# Designing a minibinder against a nucleotidyltransferase

The target is a nucleotidyltransferase from Actinomycetota, possibly one domain of a larger protein.

Target sequence: MIELDLPRLLAALHAGGVDYVVIGGIAAVFHGSPFPTEDLDITPEADQDNLERLAGALRGLNARIRTEGVPEGVPLPCDGASLAAAETWNLVTDAGDVDLSLRPSGTAGYPDLLRAAVATDLYDSPVLIASLGDVIRSKQAANRPKDQRILPTLRELLAQRPPPRPR

Starting binder, 68 residues: MDPRLAMYAYFVNQAEEYVAYLKRQVEKAGDGPGAERLRRKYRLYLIHLDLLRNLYRTREREVERERQ

The site combines a hydrophobic patch (Leu6, Ile26, Val29, Phe30), a loop from Gly32 to Glu38, and a strand and loop from Thr120 to Asp124. The binder meets it mainly through its second helix. All structures and binding effects here are computed, and none is measured. Each candidate is one mutation of the best design so far and is compared with it.

## Asn54 to Lys

Problem: What follows from changing Asn54 to Lys in the binder's second helix?

Solution: Predicted binding is much weaker. Asn54 packs against target Phe30, Thr120 and Leu122, hydrogen bonding to Thr120 and the Asp121 backbone. Lysine keeps no stable contact, probably being too long and charged for this spot.

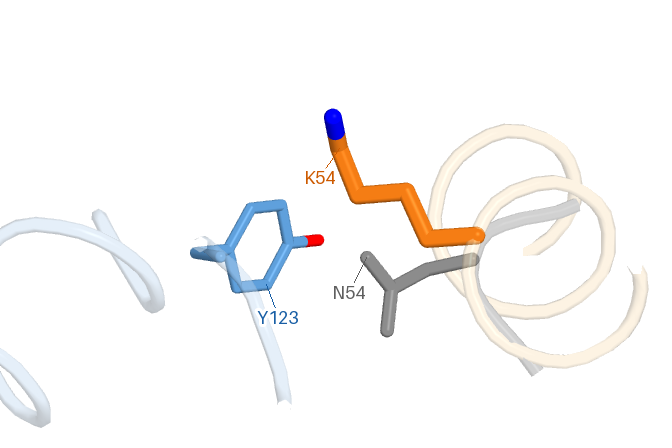
Asn54 to Lys near target Tyr123, with the old binder overlaid on the new pose, the old side chain gray, the new orange and target residues blue. In every panel, a dashed line is a polar contact in that particular model; the text follows the consensus of the predictions, so the two can differ.

## Leu51 to Ile

Problem: Does Leu51 to Ile, in the same helix, matter?

Solution: Computed binding goes down. Isoleucine keeps leucine's contacts with target Ile26, Val29 and Leu122 and adds Leu6 and Phe30. The contacts do not explain the loss, though branching near the backbone may suit the helix poorly.

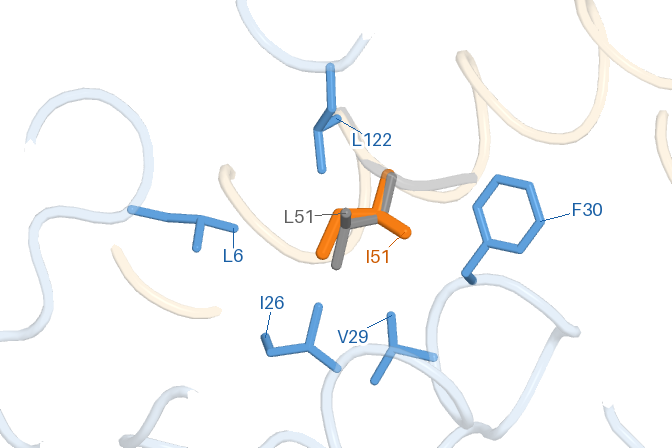
Leu51 to Ile with target Leu6, Ile26, Val29, Phe30 and Leu122.

## Tyr45 to Gln

Problem: How does Tyr45 to Gln, earlier in that helix, fare?

Solution: The modelled interaction gets far weaker. Tyrosine rests on target Pro36, which glutamine only grazes. Aromatic rings pack well against proline, and that is probably what is lost.

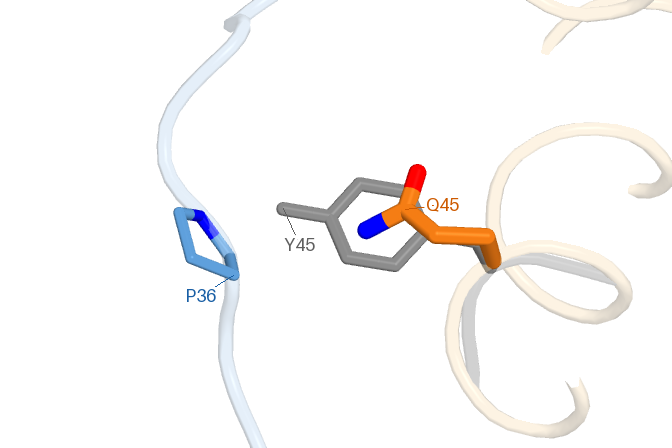
Tyr45 to Gln with target Pro36.

## Asn54 to Thr

Problem: What does Asn54 to Thr do?

Solution: This candidate ranks far higher and becomes the best design so far. Threonine gives up asparagine's hydrogen bonds but still packs against target Phe30, Thr120 and Leu122. Its compact, partly nonpolar side chain may fit better in this pose.

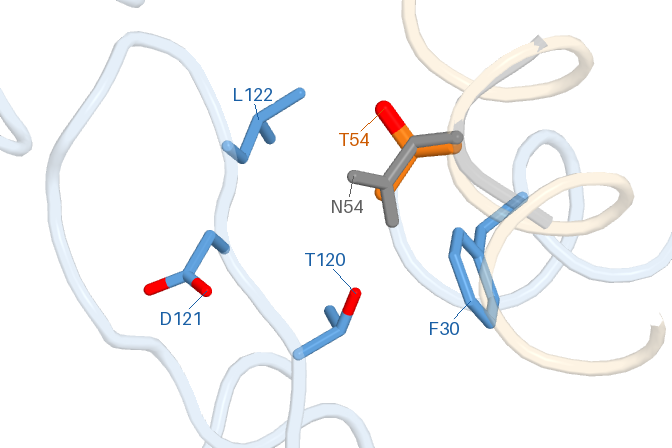
Asn54 to Thr with target Phe30, Thr120, Asp121 and Leu122.

## His48 to Leu

Problem: With Thr54 in place, what comes of His48 to Leu in the second helix?

Solution: Predicted binding is about the same. Both residues lie against target Val29 and Pro36, so the ring seems dispensable. The pose shifts, bringing binder Arg4 onto target Phe30 while binder Met7 and Phe11 leave target Gln160 and Leu157.

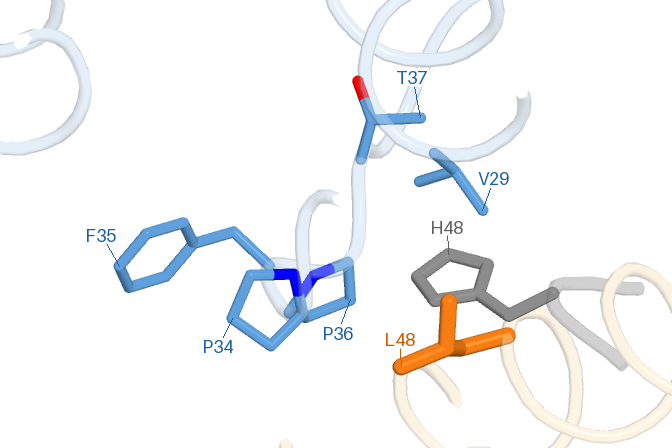
His48 to Leu with target Val29 and Pro34 through Thr37.

## Leu51 to Tyr

Problem: What is the effect of Leu51 to Tyr?

Solution: Computed binding holds roughly level. In a shifted pose, tyrosine trades target Phe30 for Leu6, keeps Ile26, Val29 and Leu122, and hydrogen bonds to the Ile26 backbone. The patch apparently accommodates a large ring.

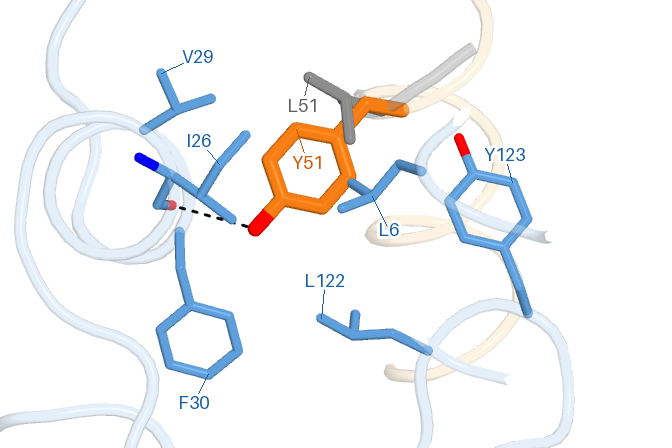
Leu51 to Tyr, overlaid on the new pose, with target Leu6, Ile26, Val29, Phe30, Leu122 and Tyr123.

## Leu55 to Val

Problem: How does Leu55 to Val, one helical turn along, compare?

Solution: It ranks far lower. Leucine touches target Phe30 and His31, whereas valine retains only Phe30 and the pose shifts. Shorter reach is a likely factor.

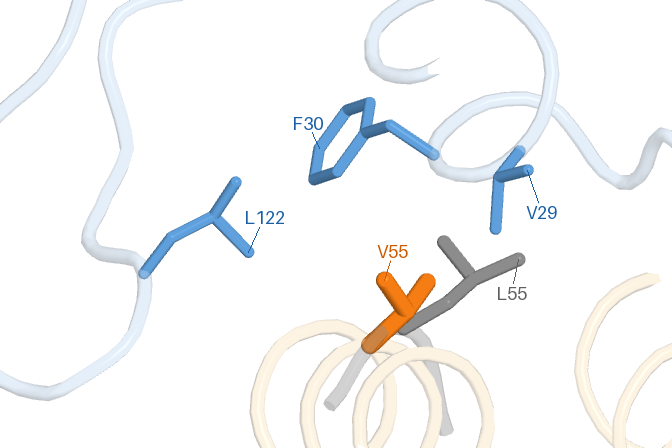
Leu55 to Val, overlaid on the new pose, with target Val29, Phe30 and Leu122.

## Arg59 to Lys

Problem: Does Arg59 to Lys, late in the second helix, change anything?

Solution: The modelled interaction is essentially unchanged. Arginine only brushes target His31 and Val118, and lysine makes no lasting contact, so little seems to be at stake.

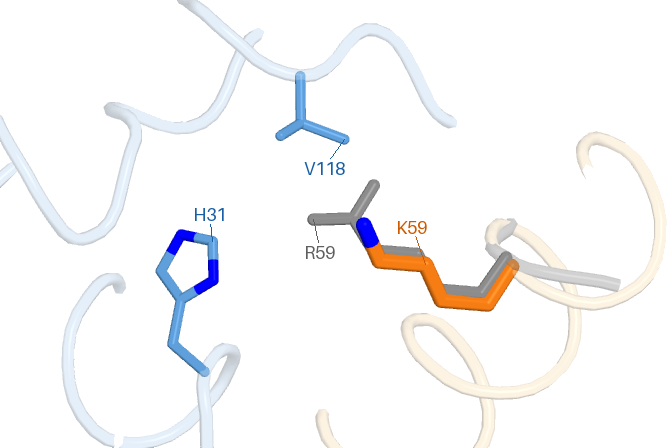
Arg59 to Lys with target His31 and Val118.

## Gln14 to Arg

Problem: What happens with Gln14 to Arg in the binder's first helix?

Solution: The ranking stays about the same. Glutamine lies against target Arg165, while arginine merely skims Gly32. The original contact appears to contribute little.

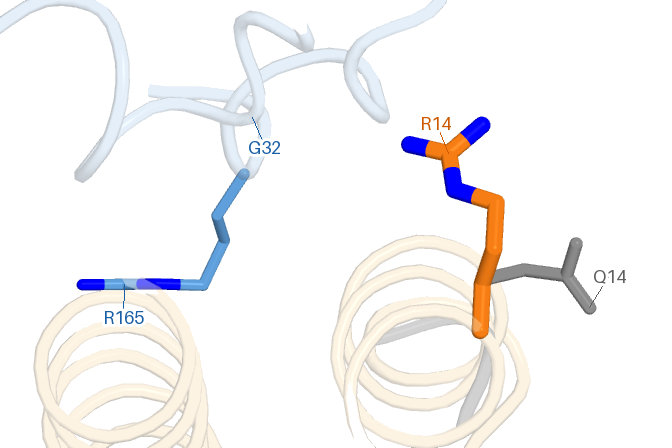
Gln14 to Arg with target Gly32 and Arg165.

## Leu44 to His

Problem: Where does Leu44 to His, in the second helix, leave the design?

Solution: Predicted binding hardly moves. Leucine touches target Glu38, and histidine adds Pro36 and Thr37 as the pose shifts. This partly polar loop seems to accept either side chain.

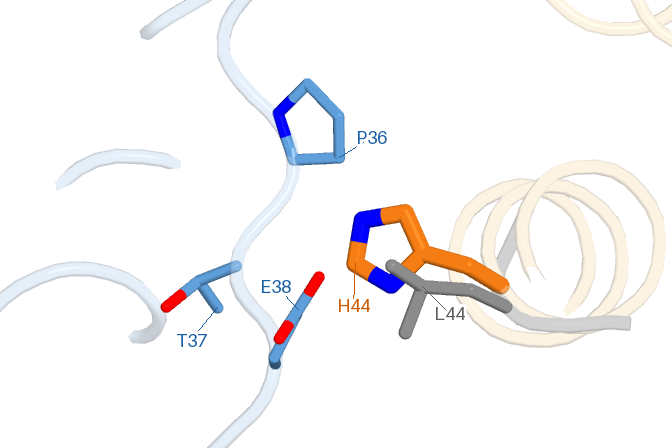
Leu44 to His, overlaid on the new pose, with target Pro36, Thr37 and Glu38.

## Leu51 to His

Problem: What results from Leu51 to His?

Solution: Computed binding drops sharply. The binder takes a different pose, with histidine against target Leu6 and Tyr123 instead of Ile26, Val29, Phe30 and Leu122. Its polar ring probably lacks the hydrophobic surface that leucine and tyrosine offer.

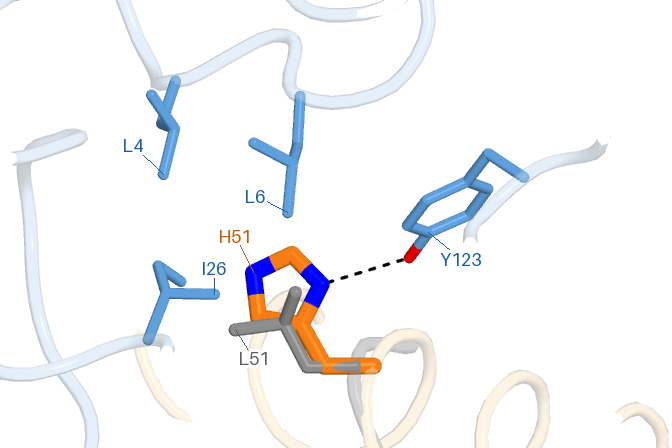
Leu51 to His, overlaid on the new pose, with target Leu4, Leu6, Ile26 and Tyr123.

## Leu51 to Met

Problem: How does Leu51 to Met turn out?

Solution: It ranks about level. In a shifted pose, methionine keeps target Ile26 and Val29, gains Leu6, and loses Phe30 and Leu122. A flexible hydrophobic chain appears to be an adequate substitute.

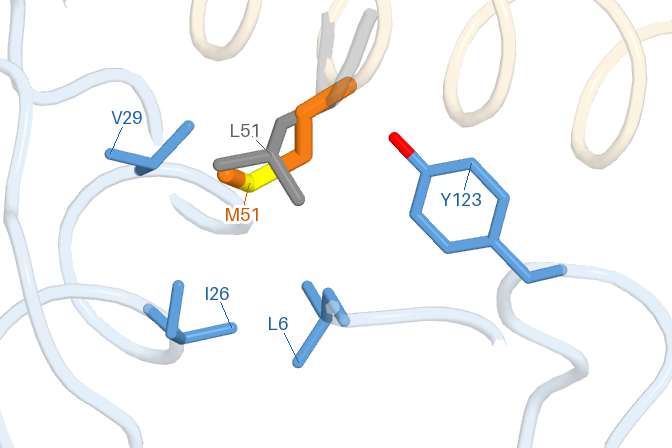
Leu51 to Met, overlaid on the new pose, with target Leu6, Ile26, Val29 and Tyr123.

## Asp50 to Phe

Problem: What does Asp50 to Phe, in the second helix, bring?

Solution: The modelled interaction gets weaker. Phenylalanine packs against target Leu122 and Tyr123 but cannot make aspartate's hydrogen bond to Tyr123. Binder Arg40 also loses its salt bridge to target Glu3. Added packing seemingly fails to repay these polar contacts.

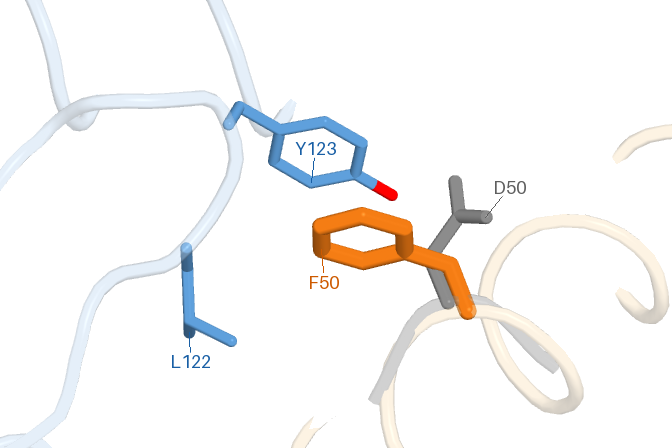
Asp50 to Phe with target Leu122 and Tyr123.

## Arg57 to Glu

Problem: Does Arg57 to Glu, a charge reversal in the second helix, register?

Solution: Predicted binding stays much as it was. Arginine hydrogen bonds to the backbone of target Asp121, and glutamate has no stable partner. That bond may be worth little because water can replace it.

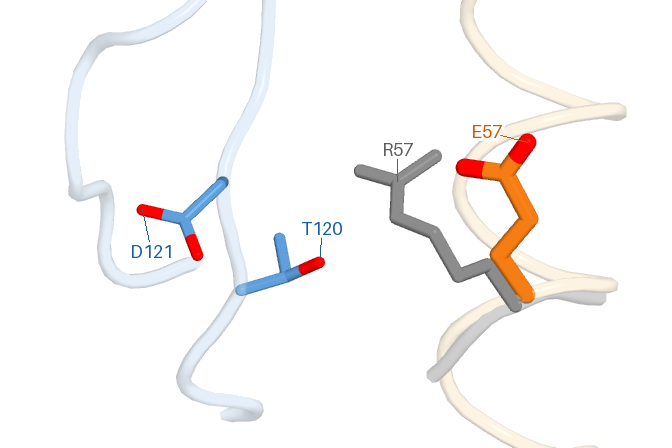
Arg57 to Glu with target Thr120 and Asp121.

## Leu55 to Ala

Problem: What comes of Leu55 to Ala?

Solution: Computed binding goes down. Like valine, alanine keeps target Phe30 but loses His31 in a shifted pose. Its penalty is smaller, so length cannot be the whole explanation; alanine's greater preference for helices may help.

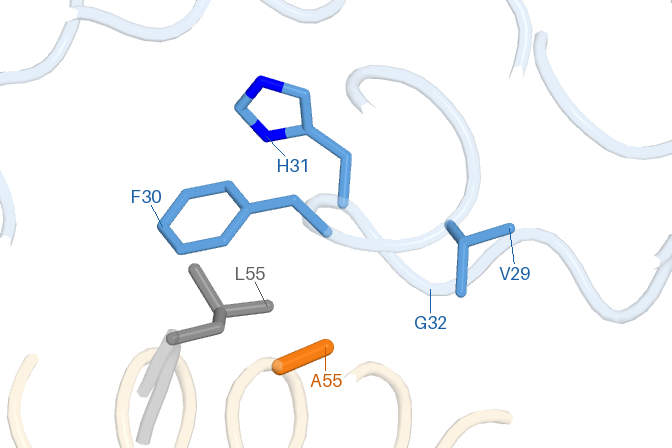
Leu55 to Ala with target Val29, Phe30, His31 and Gly32.

## Gln14 to Glu

Problem: How does Gln14 to Glu fare?

Solution: Predicted binding is stronger, making this the best design so far. Glutamate loses the contact with target Arg165 and finds no stable replacement. The pose shifts, placing binder Arg4 on target Phe30 and binder Met7 on target His31. Similar shifts accompany neutral mutations, so the contacts leave this gain unexplained.

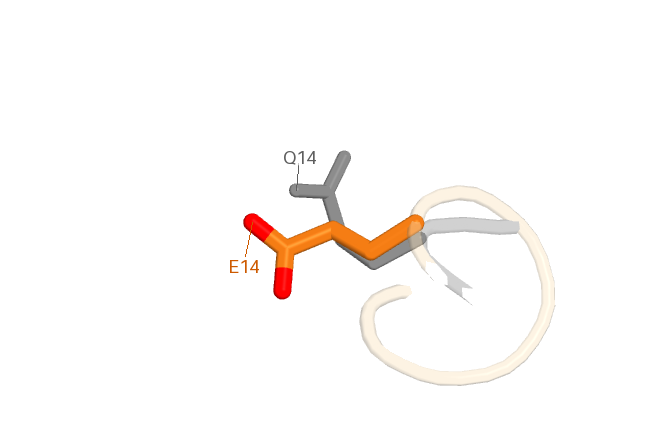
Gln14 to Glu, overlaid on the new pose, with no target residue near enough to draw.

## Thr54 to Asn

Problem: With Glu14 in place, what does the reversion Thr54 to Asn do?

Solution: It ranks about the same, and Thr54 stays. In this pose both residues pack against target Tyr123, and asparagine also hydrogen bonds to its backbone. Threonine's earlier advantage therefore seems to depend on the surrounding sequence and pose.

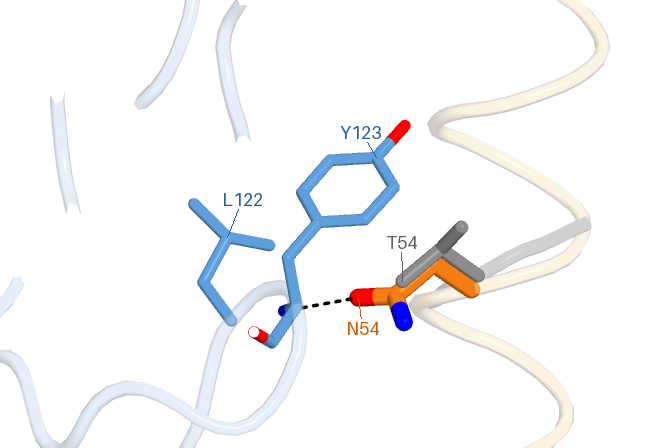
Thr54 to Asn with target Leu122 and Tyr123.

## Leu44 to Val

Problem: What is the effect of Leu44 to Val?

Solution: The modelled interaction is little changed. Both side chains touch target Pro36 and Glu38, suggesting that the shorter one suffices.

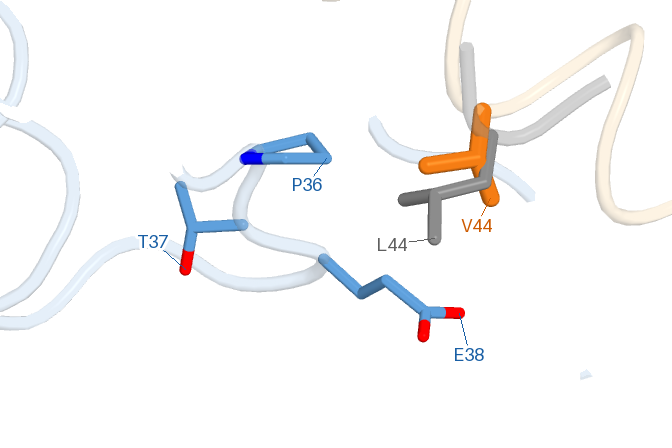
Leu44 to Val with target Pro36, Thr37 and Glu38.

## What this target wants from a binder

The best design carries Asn54 to Thr and Gln14 to Glu. It ranks far higher than the start, with a confidently predicted interface.

Final sequence: MDPRLAMYAYFVNEAEEYVAYLKRQVEKAGDGPGAERLRRKYRLYLIHLDLLRTLYRTREREVERERQ

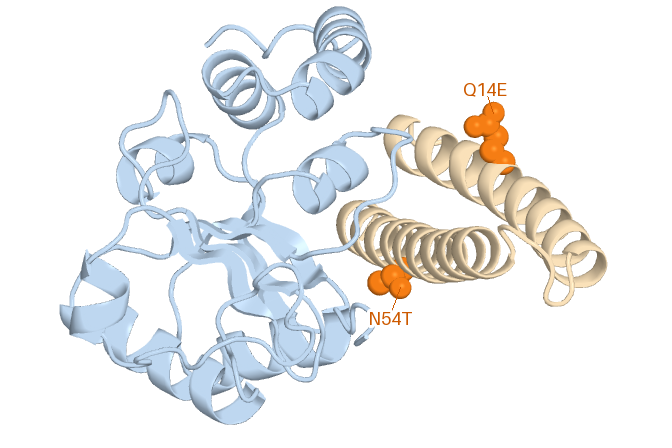
The final complex, with the target pale blue, the binder pale orange and the mutated side chains as orange spheres.

The predictions favor a hydrophobic helix face against target Val29, Phe30 and Leu122. Binder position 51 takes leucine, methionine or tyrosine, and position 55 does best with leucine among those tried. On either side, they favor aromatic Tyr45 against target Pro36 and hydrogen-bonding Asp50 against target Tyr123. Position 54 suits a compact polar residue, either threonine or, alongside Glu14, asparagine. Glutamate is preferred at 14 for reasons that remain unclear, while positions 44, 48, 57 and 59 tolerate the substitutions tried.

The predictions disfavor lysine at 54, histidine or isoleucine at 51, shortening Leu55, and giving up the Tyr45 ring or the Asp50 hydrogen bond. Extra contacts alone do not reliably strengthen predicted binding.